# A nanobody against a PilT domain-containing protein

An arginine projects from a helix of the PilT domain-containing protein of *Desulfonatronospira*, offering a binder both a charged tip and a long aliphatic stem. The site also includes a serine, a methionine and two valines.

Target sequence: MKDKTFLDTNIFVYAIDSSGREKAKSQKARKVINEYVANMNGVISTQVMQEFFVVATCKITKKLSVDQALEYMRCISVLEIVYPDENMVFAAARKVKKYQMSFWDAMIIQSAQVSGCYFLLSEDLQHGSEVGGVKIINPFA

Starting nanobody sequence: EVQLVESGGGLVQAGESLRLSCAASGSTSNIYYMGWYRQPPGKQREGVAAIFSTGTLAYAESVKGRFAISKANAKNTVYLQMNSLRPEDTAVYYCKVNVNDVIYWGQGTQVTVSS

This is the structural model for those sequences.
Amino acid sequence: MKDKTFLDTNIFVYAIDSSGREKAKSQKARKVINEYVANMNGVISTQVMQEFFVVATCKITKKLSVDQALEYMRCISVLEIVYPDENMVFAAARKVKKYQMSFWDAMIIQSAQVSGCYFLLSEDLQHGSEVGGVKIINPFA
Amino acid sequence: EVQLVESGGGLVQAGESLRLSCAASGSTSNIYYMGWYRQPPGKQREGVAAIFSTGTLAYAESVKGRFAISKANAKNTVYLQMNSLRPEDTAVYYCKVNVNDVIYWGQGTQVTVSS
């Protein structure tokens, strides 16, 4: 079975955060991302890229410039990219009703399902839970 | 504007080898990486191998030791040497490149490995 794994936005935000506020998580995130890039078994979506850009350039303490964010996004774009479509939006909306989760979390999970990921790495989603065959793992726990 | 042409696919027996090539033409300054991705029948696309402008290489675990990616910079061409082919390597293989923040994909080349 392939270890295809979806990486949620917060993993990448930790990886580029140079403020020093979460050094251990930043080091872990960089190591995890490097392993998935080197093994070509990581997956992200355009939603992850969009969220990363906004957080990295607008919200963290030591913000990236647009050029720095673009450079990082070029790196991670070697990962397999899921491009959400209309059918995925409808499926995510049904997850909101079924699982009582936010729409944006449902979109992340839907992207992991459609791309065939068995694992989803995220700090913000419930560690150890399983939704639609996708097992959620907090790599910082 | 960049155009990618893949070649080298075909039908082979398990254990045999193929070499794919992907030639980039047009405005090819600032190529950040070139990579190979494949879509097996009835499955989602997956990454196979990539070569970054720094020379760094990446390989899917399922192909390590069997496949080798390389590039000829003077030709803007990336190669995928596929040795010890297996039926599960059967897929359409696609070349992808990032040039000046624009993503280009080749049209795909079929590789079929019979047992």

None of these binders was made or assayed; all structures and binding effects are predictions. Residues are numbered sequentially along each chain, without an antibody numbering scheme. Each variant was built on the current lead, initially the starting nanobody, and all mutations were in the binder.

## Y33→N + Y59→G + D101→F

Y33 hydrogen-bonded to target S77 and lay against V78, Y59 made a backbone hydrogen bond with target A38, and D101 formed a salt bridge with the target's arginine, R74. This form of the binder was predicted to grip far less tightly. No reliable pose emerged, leaving the cause unresolved.

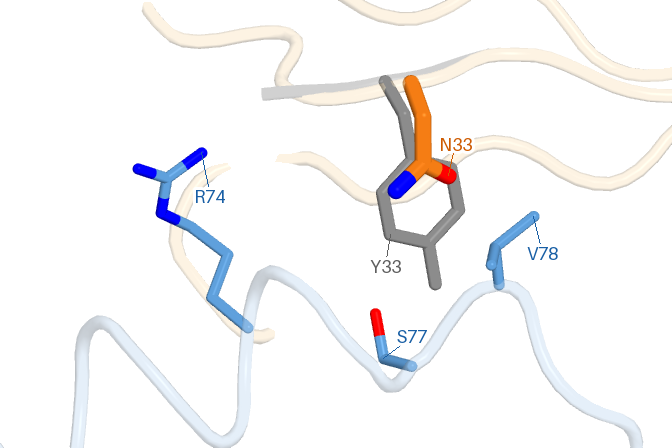
Y33→N beside target R74, S77 and V78, with the old side chain gray, the new one orange and target residues blue. These views use one predicted model apiece and draw its polar contacts as dashes; the text counts only contacts that most of the models share.

## Y32→Q + A58→F

Y32 rested on target R74 and C75, and A58 on target A38 and M40. Here the mutations lowered predicted binding. Q32 kept only R74, while F58 added target V37. Binder Y33 lost its packing, suggesting that the pair disturbed the neighboring fit.

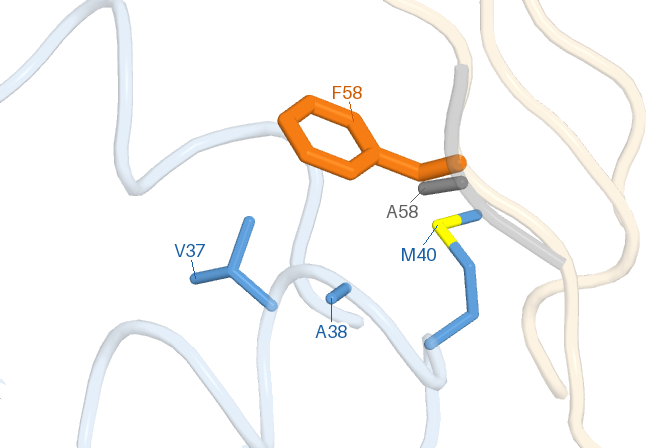
A58→F with target V37, A38 and M40.

## Y33→I + D101→E

Y33 engaged target S77 and V78, while D101 paired with target R74. The change hurt modelled binding severely. I33 retained V78 but had no hydroxyl for S77, and E101 kept the salt bridge and reached target L70. Conserving hydrophobicity and charge was evidently insufficient.

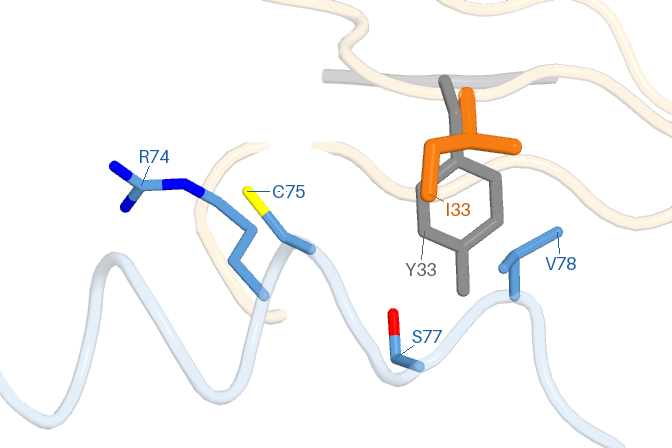
Y33→I with target R74, C75, S77 and V78.

## Y33→W + A50→M + F52→Y

On the target, Y33 touched S77 and V78, A50 touched M40, and F52 touched V37 and V78. The variant was expected to bind far less tightly than the current lead. W33 hydrogen-bonded to target R74 and S77, Y52 bonded to the target's C75 backbone, and M50 added V78. However, binder K96 lost its bond to S77. Three enlarged side chains may have crowded one another.

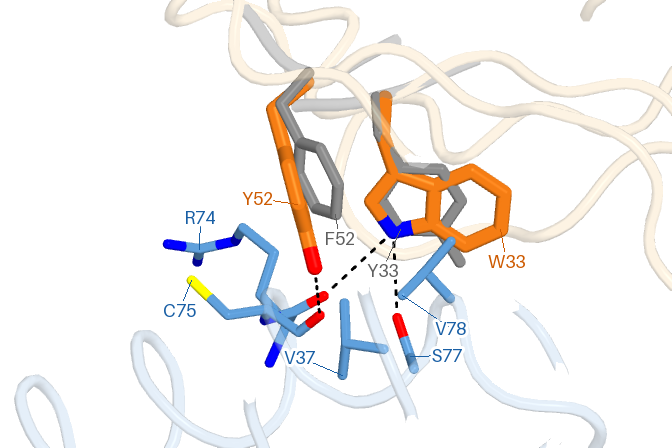
Y33→W + F52→Y with target V37, R74, C75, S77 and V78.

## F52→N + D101→S

F52 covered target V37 and V78, and D101 balanced the charge of target R74. Against the current lead, computed binding was judged far worse. N52 made no lasting contact, and S101 offered R74 only a neutral hydrogen bond. Losing both nonpolar burial and an ion pair probably explained the decline.

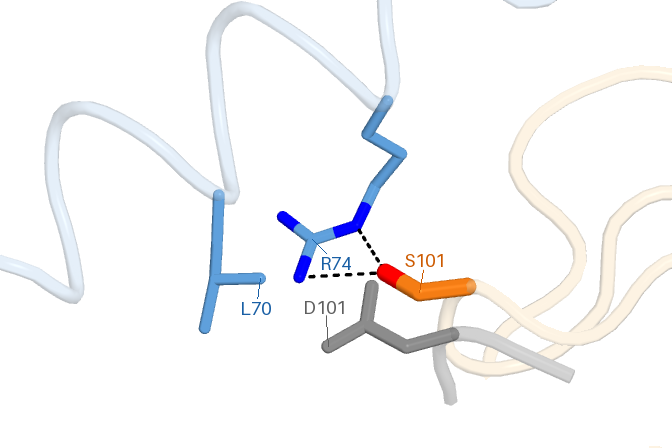
D101→S with target L70 and R74.

## A58→V + D101→P

A58 sat against target A38 and M40, and D101 against target R74. This form was predicted to hold the target much more loosely. V58 gained target V37, but P101 scarcely met R74, and binder Y32 lost its packing there. New hydrogen bonds from binder Y33, N98 and N100 apparently could not compensate.

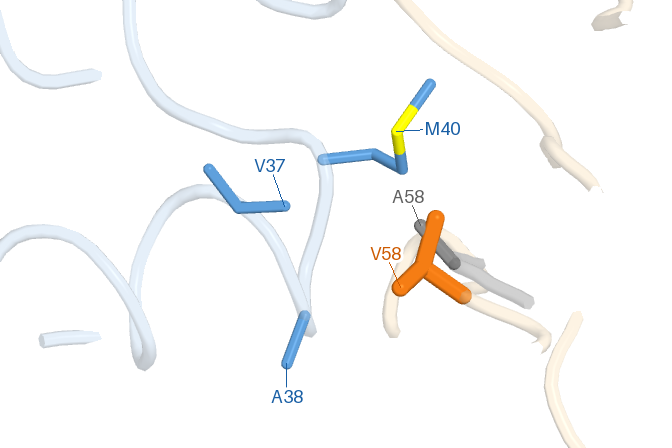
A58→V with target V37, A38 and M40.

## Y33→E + F52→V + K96→I

Y33 and K96 both hydrogen-bonded to the target's S77 backbone, and F52 covered target V37 and V78. Here the mutations sharply lowered predicted binding. The binder could not be placed with confidence, so the removal of two donors and a packing ring remained only a possible explanation.

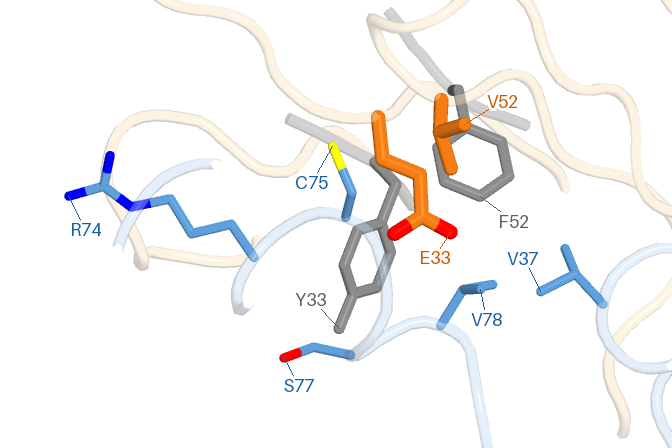
Y33→E + F52→V with target V37, R74, C75, S77 and V78.

## Y32→N + Y33→I + D101→E

The two tyrosines spanned target R74, C75, S77 and V78, and D101 paired with R74. The change badly hurt computed binding. N32 only grazed R74, and I33 met C75 and V78 without bonding to S77. E101 preserved the salt bridge, again suggesting that the ion pair alone was not enough.

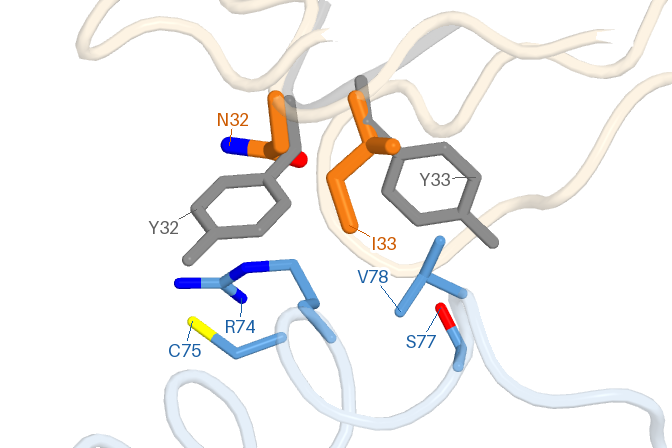
Y32→N + Y33→I with target R74, C75, S77 and V78.

## Y32→N + A58→M

Y32 contacted target R74 and C75, and A58 contacted target A38 and M40. The variant was expected to bind about as tightly as the current lead, which was retained. N32 kept only R74, while M58 added target V37 and V78, and binder F52 picked up C75. Fuller nonpolar packing may have offset the lost ring.

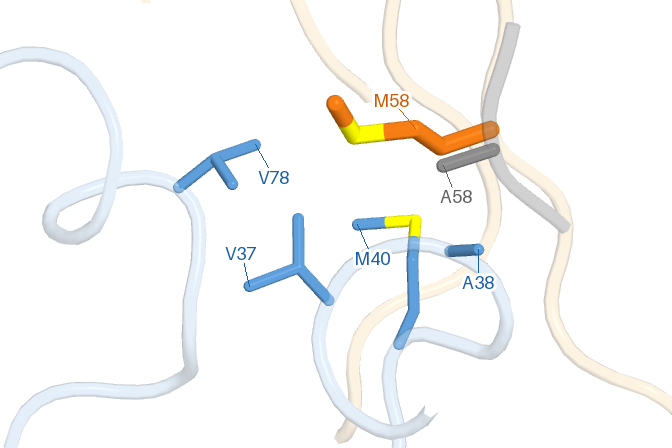
A58→M with target V37, A38, M40 and V78.

## A58→I + Y59→F

A58 offered only a methyl group to target A38 and M40, and Y59 held A38 through its backbone. Predicted binding was judged better, and this variant became the current lead. I58 spanned target V37, A38, M40 and V78, although binder A50 lost contact with M40. F59 kept the backbone bond. Filling the hydrophobic patch was the likelier benefit, but neither mutation was tried alone.

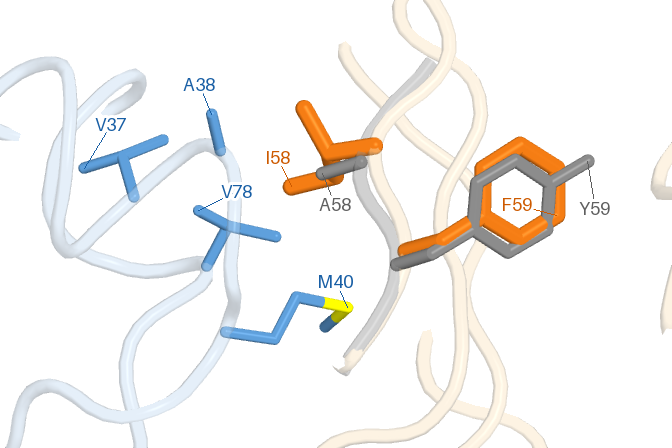
A58→I + Y59→F with target V37, A38, M40 and V78.

## Y32→M + I58→F

Y32 lay on target R74 and C75, and I58 filled the hydrophobic patch. This form gripped far less tightly in the model. M32 lost C75, and F58 missed target V78, as it had before. A flat ring may have suited the patch poorly, although both variants containing it also altered binder position 32.

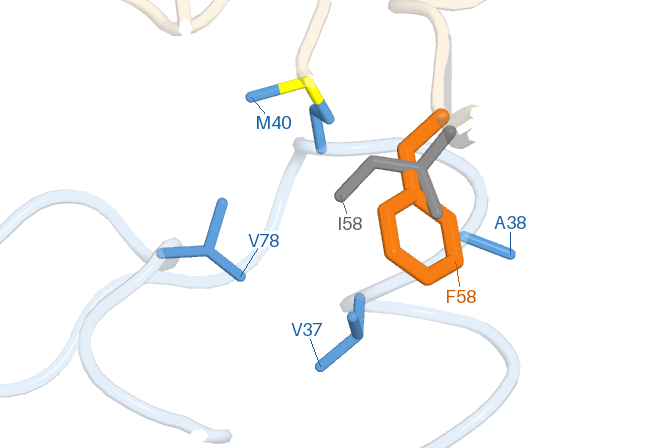
I58→F with target V37, A38, M40 and V78.

## Y33→Q + I58→L + D101→L

Y33 bonded to target S77, I58 occupied the hydrophobic patch, and D101 paired with target R74. Here the mutations greatly lowered expected binding. Leucine could not have kept the salt bridge, but there was no dependable pose from which to assign a cause.

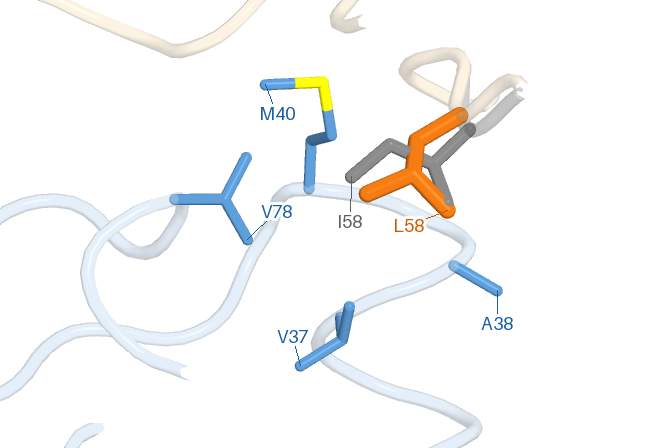
I58→L with target V37, A38, M40 and V78.

## I58→L + D101→E + I103→P

I58 covered the hydrophobic patch, D101 engaged target R74, and I103 just brushed target S77. The change hurt predicted binding severely, and the binder's placement was uncertain. Proline might have distorted the binder's CDR3 loop, though no contacts were available to support that idea.

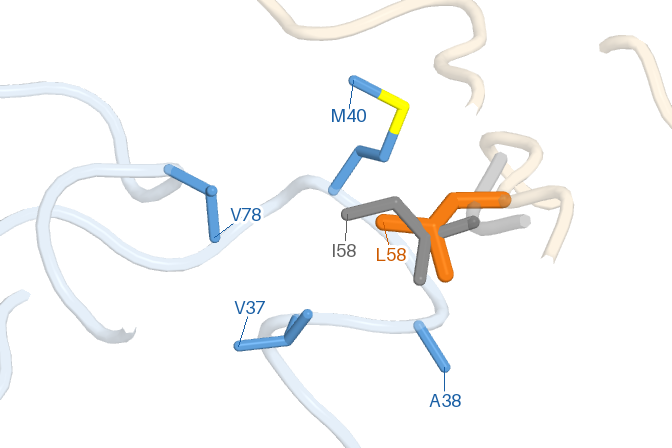
I58→L beside target V37, A38, M40 and V78.

## F52→H + I58→L

F52 and I58 shared target V78, with I58 also touching target V37, A38 and M40. The variant was predicted to bind far less tightly than the current lead. H52 found no stable partner and L58 lost A38, while binder Y32 and D101 each lost some packing. A more polar ring and a shifted branch point probably matched this nonpolar surface less well.

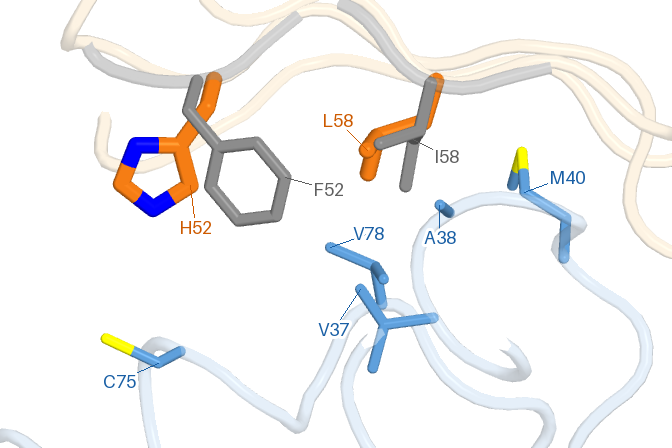
F52→H + I58→L with target V37, A38, M40, C75 and V78.

## Y32→W + Y33→D

Y32 rested on target R74 and C75, and Y33 on target S77 and V78. Compared with the current lead, modelled binding was judged far worse. W32 kept only R74, and D33 hardly reached the target. Binder R45 also lost its links to target K4 and E80, suggesting a disturbance that extended into the framework.

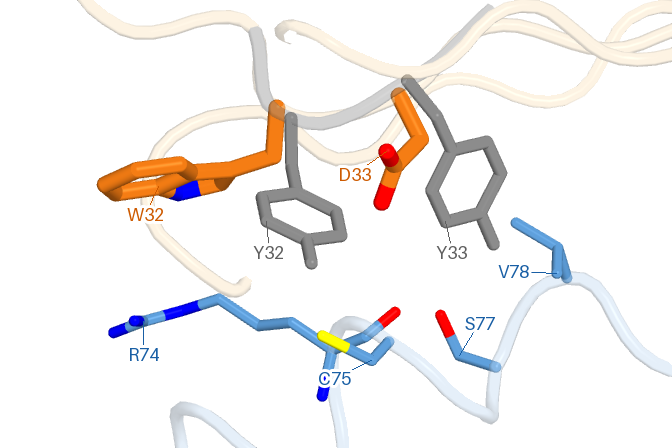
Y32→W + Y33→D with target R74, C75, S77 and V78.

## Y33→S + F52→Y + F59→G

Y33 engaged target S77 and V78, F52 lay on V78, and F59 bonded to the target's A38 backbone. This form was predicted to grip more tightly and became the current lead. Y52 kept V78 and added packing and a hydrogen bond to the backbone of target C75. G59 preserved the A38 bond, which needed no side chain. S33 made little contact, but binder A50 gained target M40 and V78. The gains at positions 50 and 52 plausibly outweighed the loss at 33.

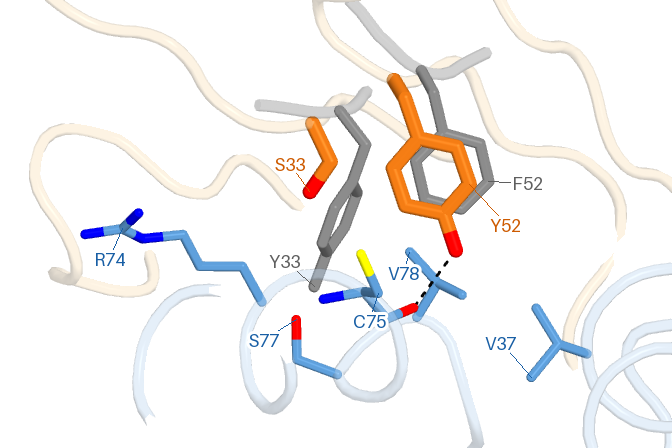
Y33→S + F52→Y with target V37, R74, C75, S77 and V78.

## S33→Y + N98→L

S33 only skimmed target V78, as N98 did target R74 and S77. Here the mutations raised predicted binding, and both were carried into the current lead. The restored Y33 packed against S77 and V78, hydrogen-bonding to both backbones and to the serine hydroxyl. L98 lay against R74, presumably along its aliphatic stem, and binder Y32 gained target E71 and C75. Either mutation, or both, could have supplied the benefit.

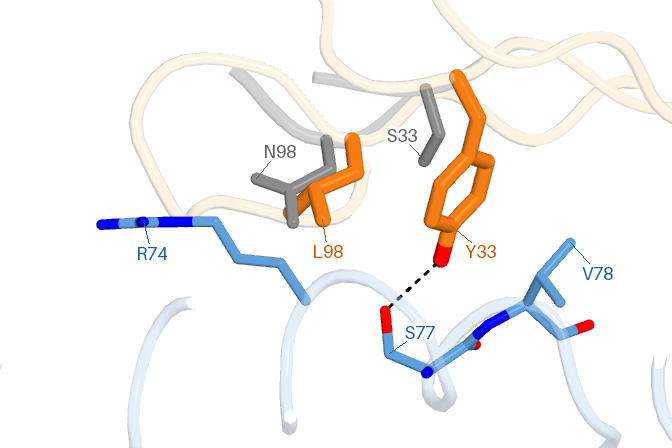
S33→Y + N98→L with target R74, S77 and V78.

## Y32→F + L98→A + D101→G

All three original residues contacted target R74, and Y32 also touched target C75 and hydrogen-bonded to target E71. The change greatly hurt computed binding, so the current lead stood. F32 and G101 barely reached R74, A98 had no persistent contact, and binder Y52 lost its packing on C75. Stripping the arginine of its partners was the probable cause.

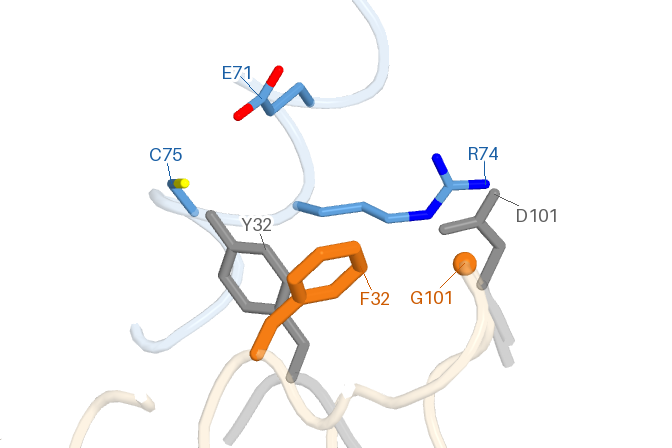
Y32→F + D101→G with target E71, R74 and C75.

## What the target wants from a binder

The best design was the starting nanobody with F52→Y + A58→I + Y59→G + N98→L. It was predicted to bind far better than the start, through a confidently modelled interface.

Final sequence: EVQLVESGGGLVQAGESLRLSCAASGSTSNIYYMGWYRQPPGKQREGVAAIYSTGTLIGAESVKGRFAISKANAKNTVYLQMNSLRPEDTAVYYCKVLVNDVIYWGQGTQVTVSS

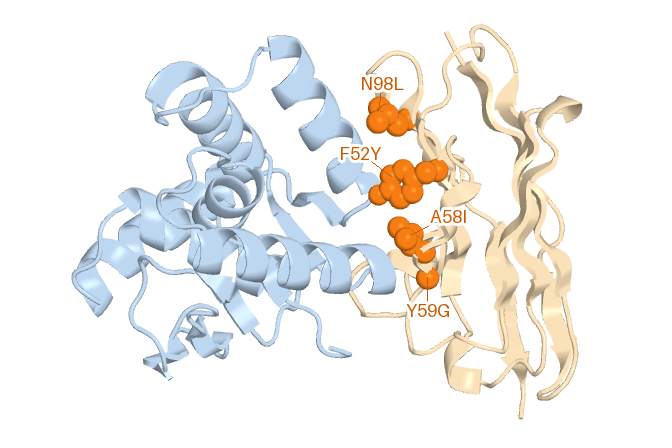
The final complex, with the target pale blue, the binder pale orange and side chains that differ from the start as orange spheres.

The predictions favored meeting target R74 with both charge and packing: aspartate at binder position 101, leucine at 98 and tyrosine at 32. Every variant that replaced D101, even with glutamate, fared far worse, although each carried other mutations.

Along target C75, S77 and V78, they favored tyrosines at binder positions 33 and 52, whose rings covered nonpolar surface while their hydroxyls could reach the backbone. Context mattered, since one improved variant lacked Y33, and Y52 fared badly alongside W33 and M50.

The patch formed by target V37, A38, M40 and V78 appeared best served by isoleucine at binder position 58, with methionine tolerated. At position 59, the backbone sufficed. Unchanged binder residues completed the interface: Y37 on target M40 and V78, Q44 on target V114 and S115, R45 on target K4 and E80, and K96 on target S77.

With the caution that mutations always came in groups, the predictions argued against smaller polar residues at binder position 52, phenylalanine or leucine at 58, proline in CDR3, and enlarging several neighboring side chains at once.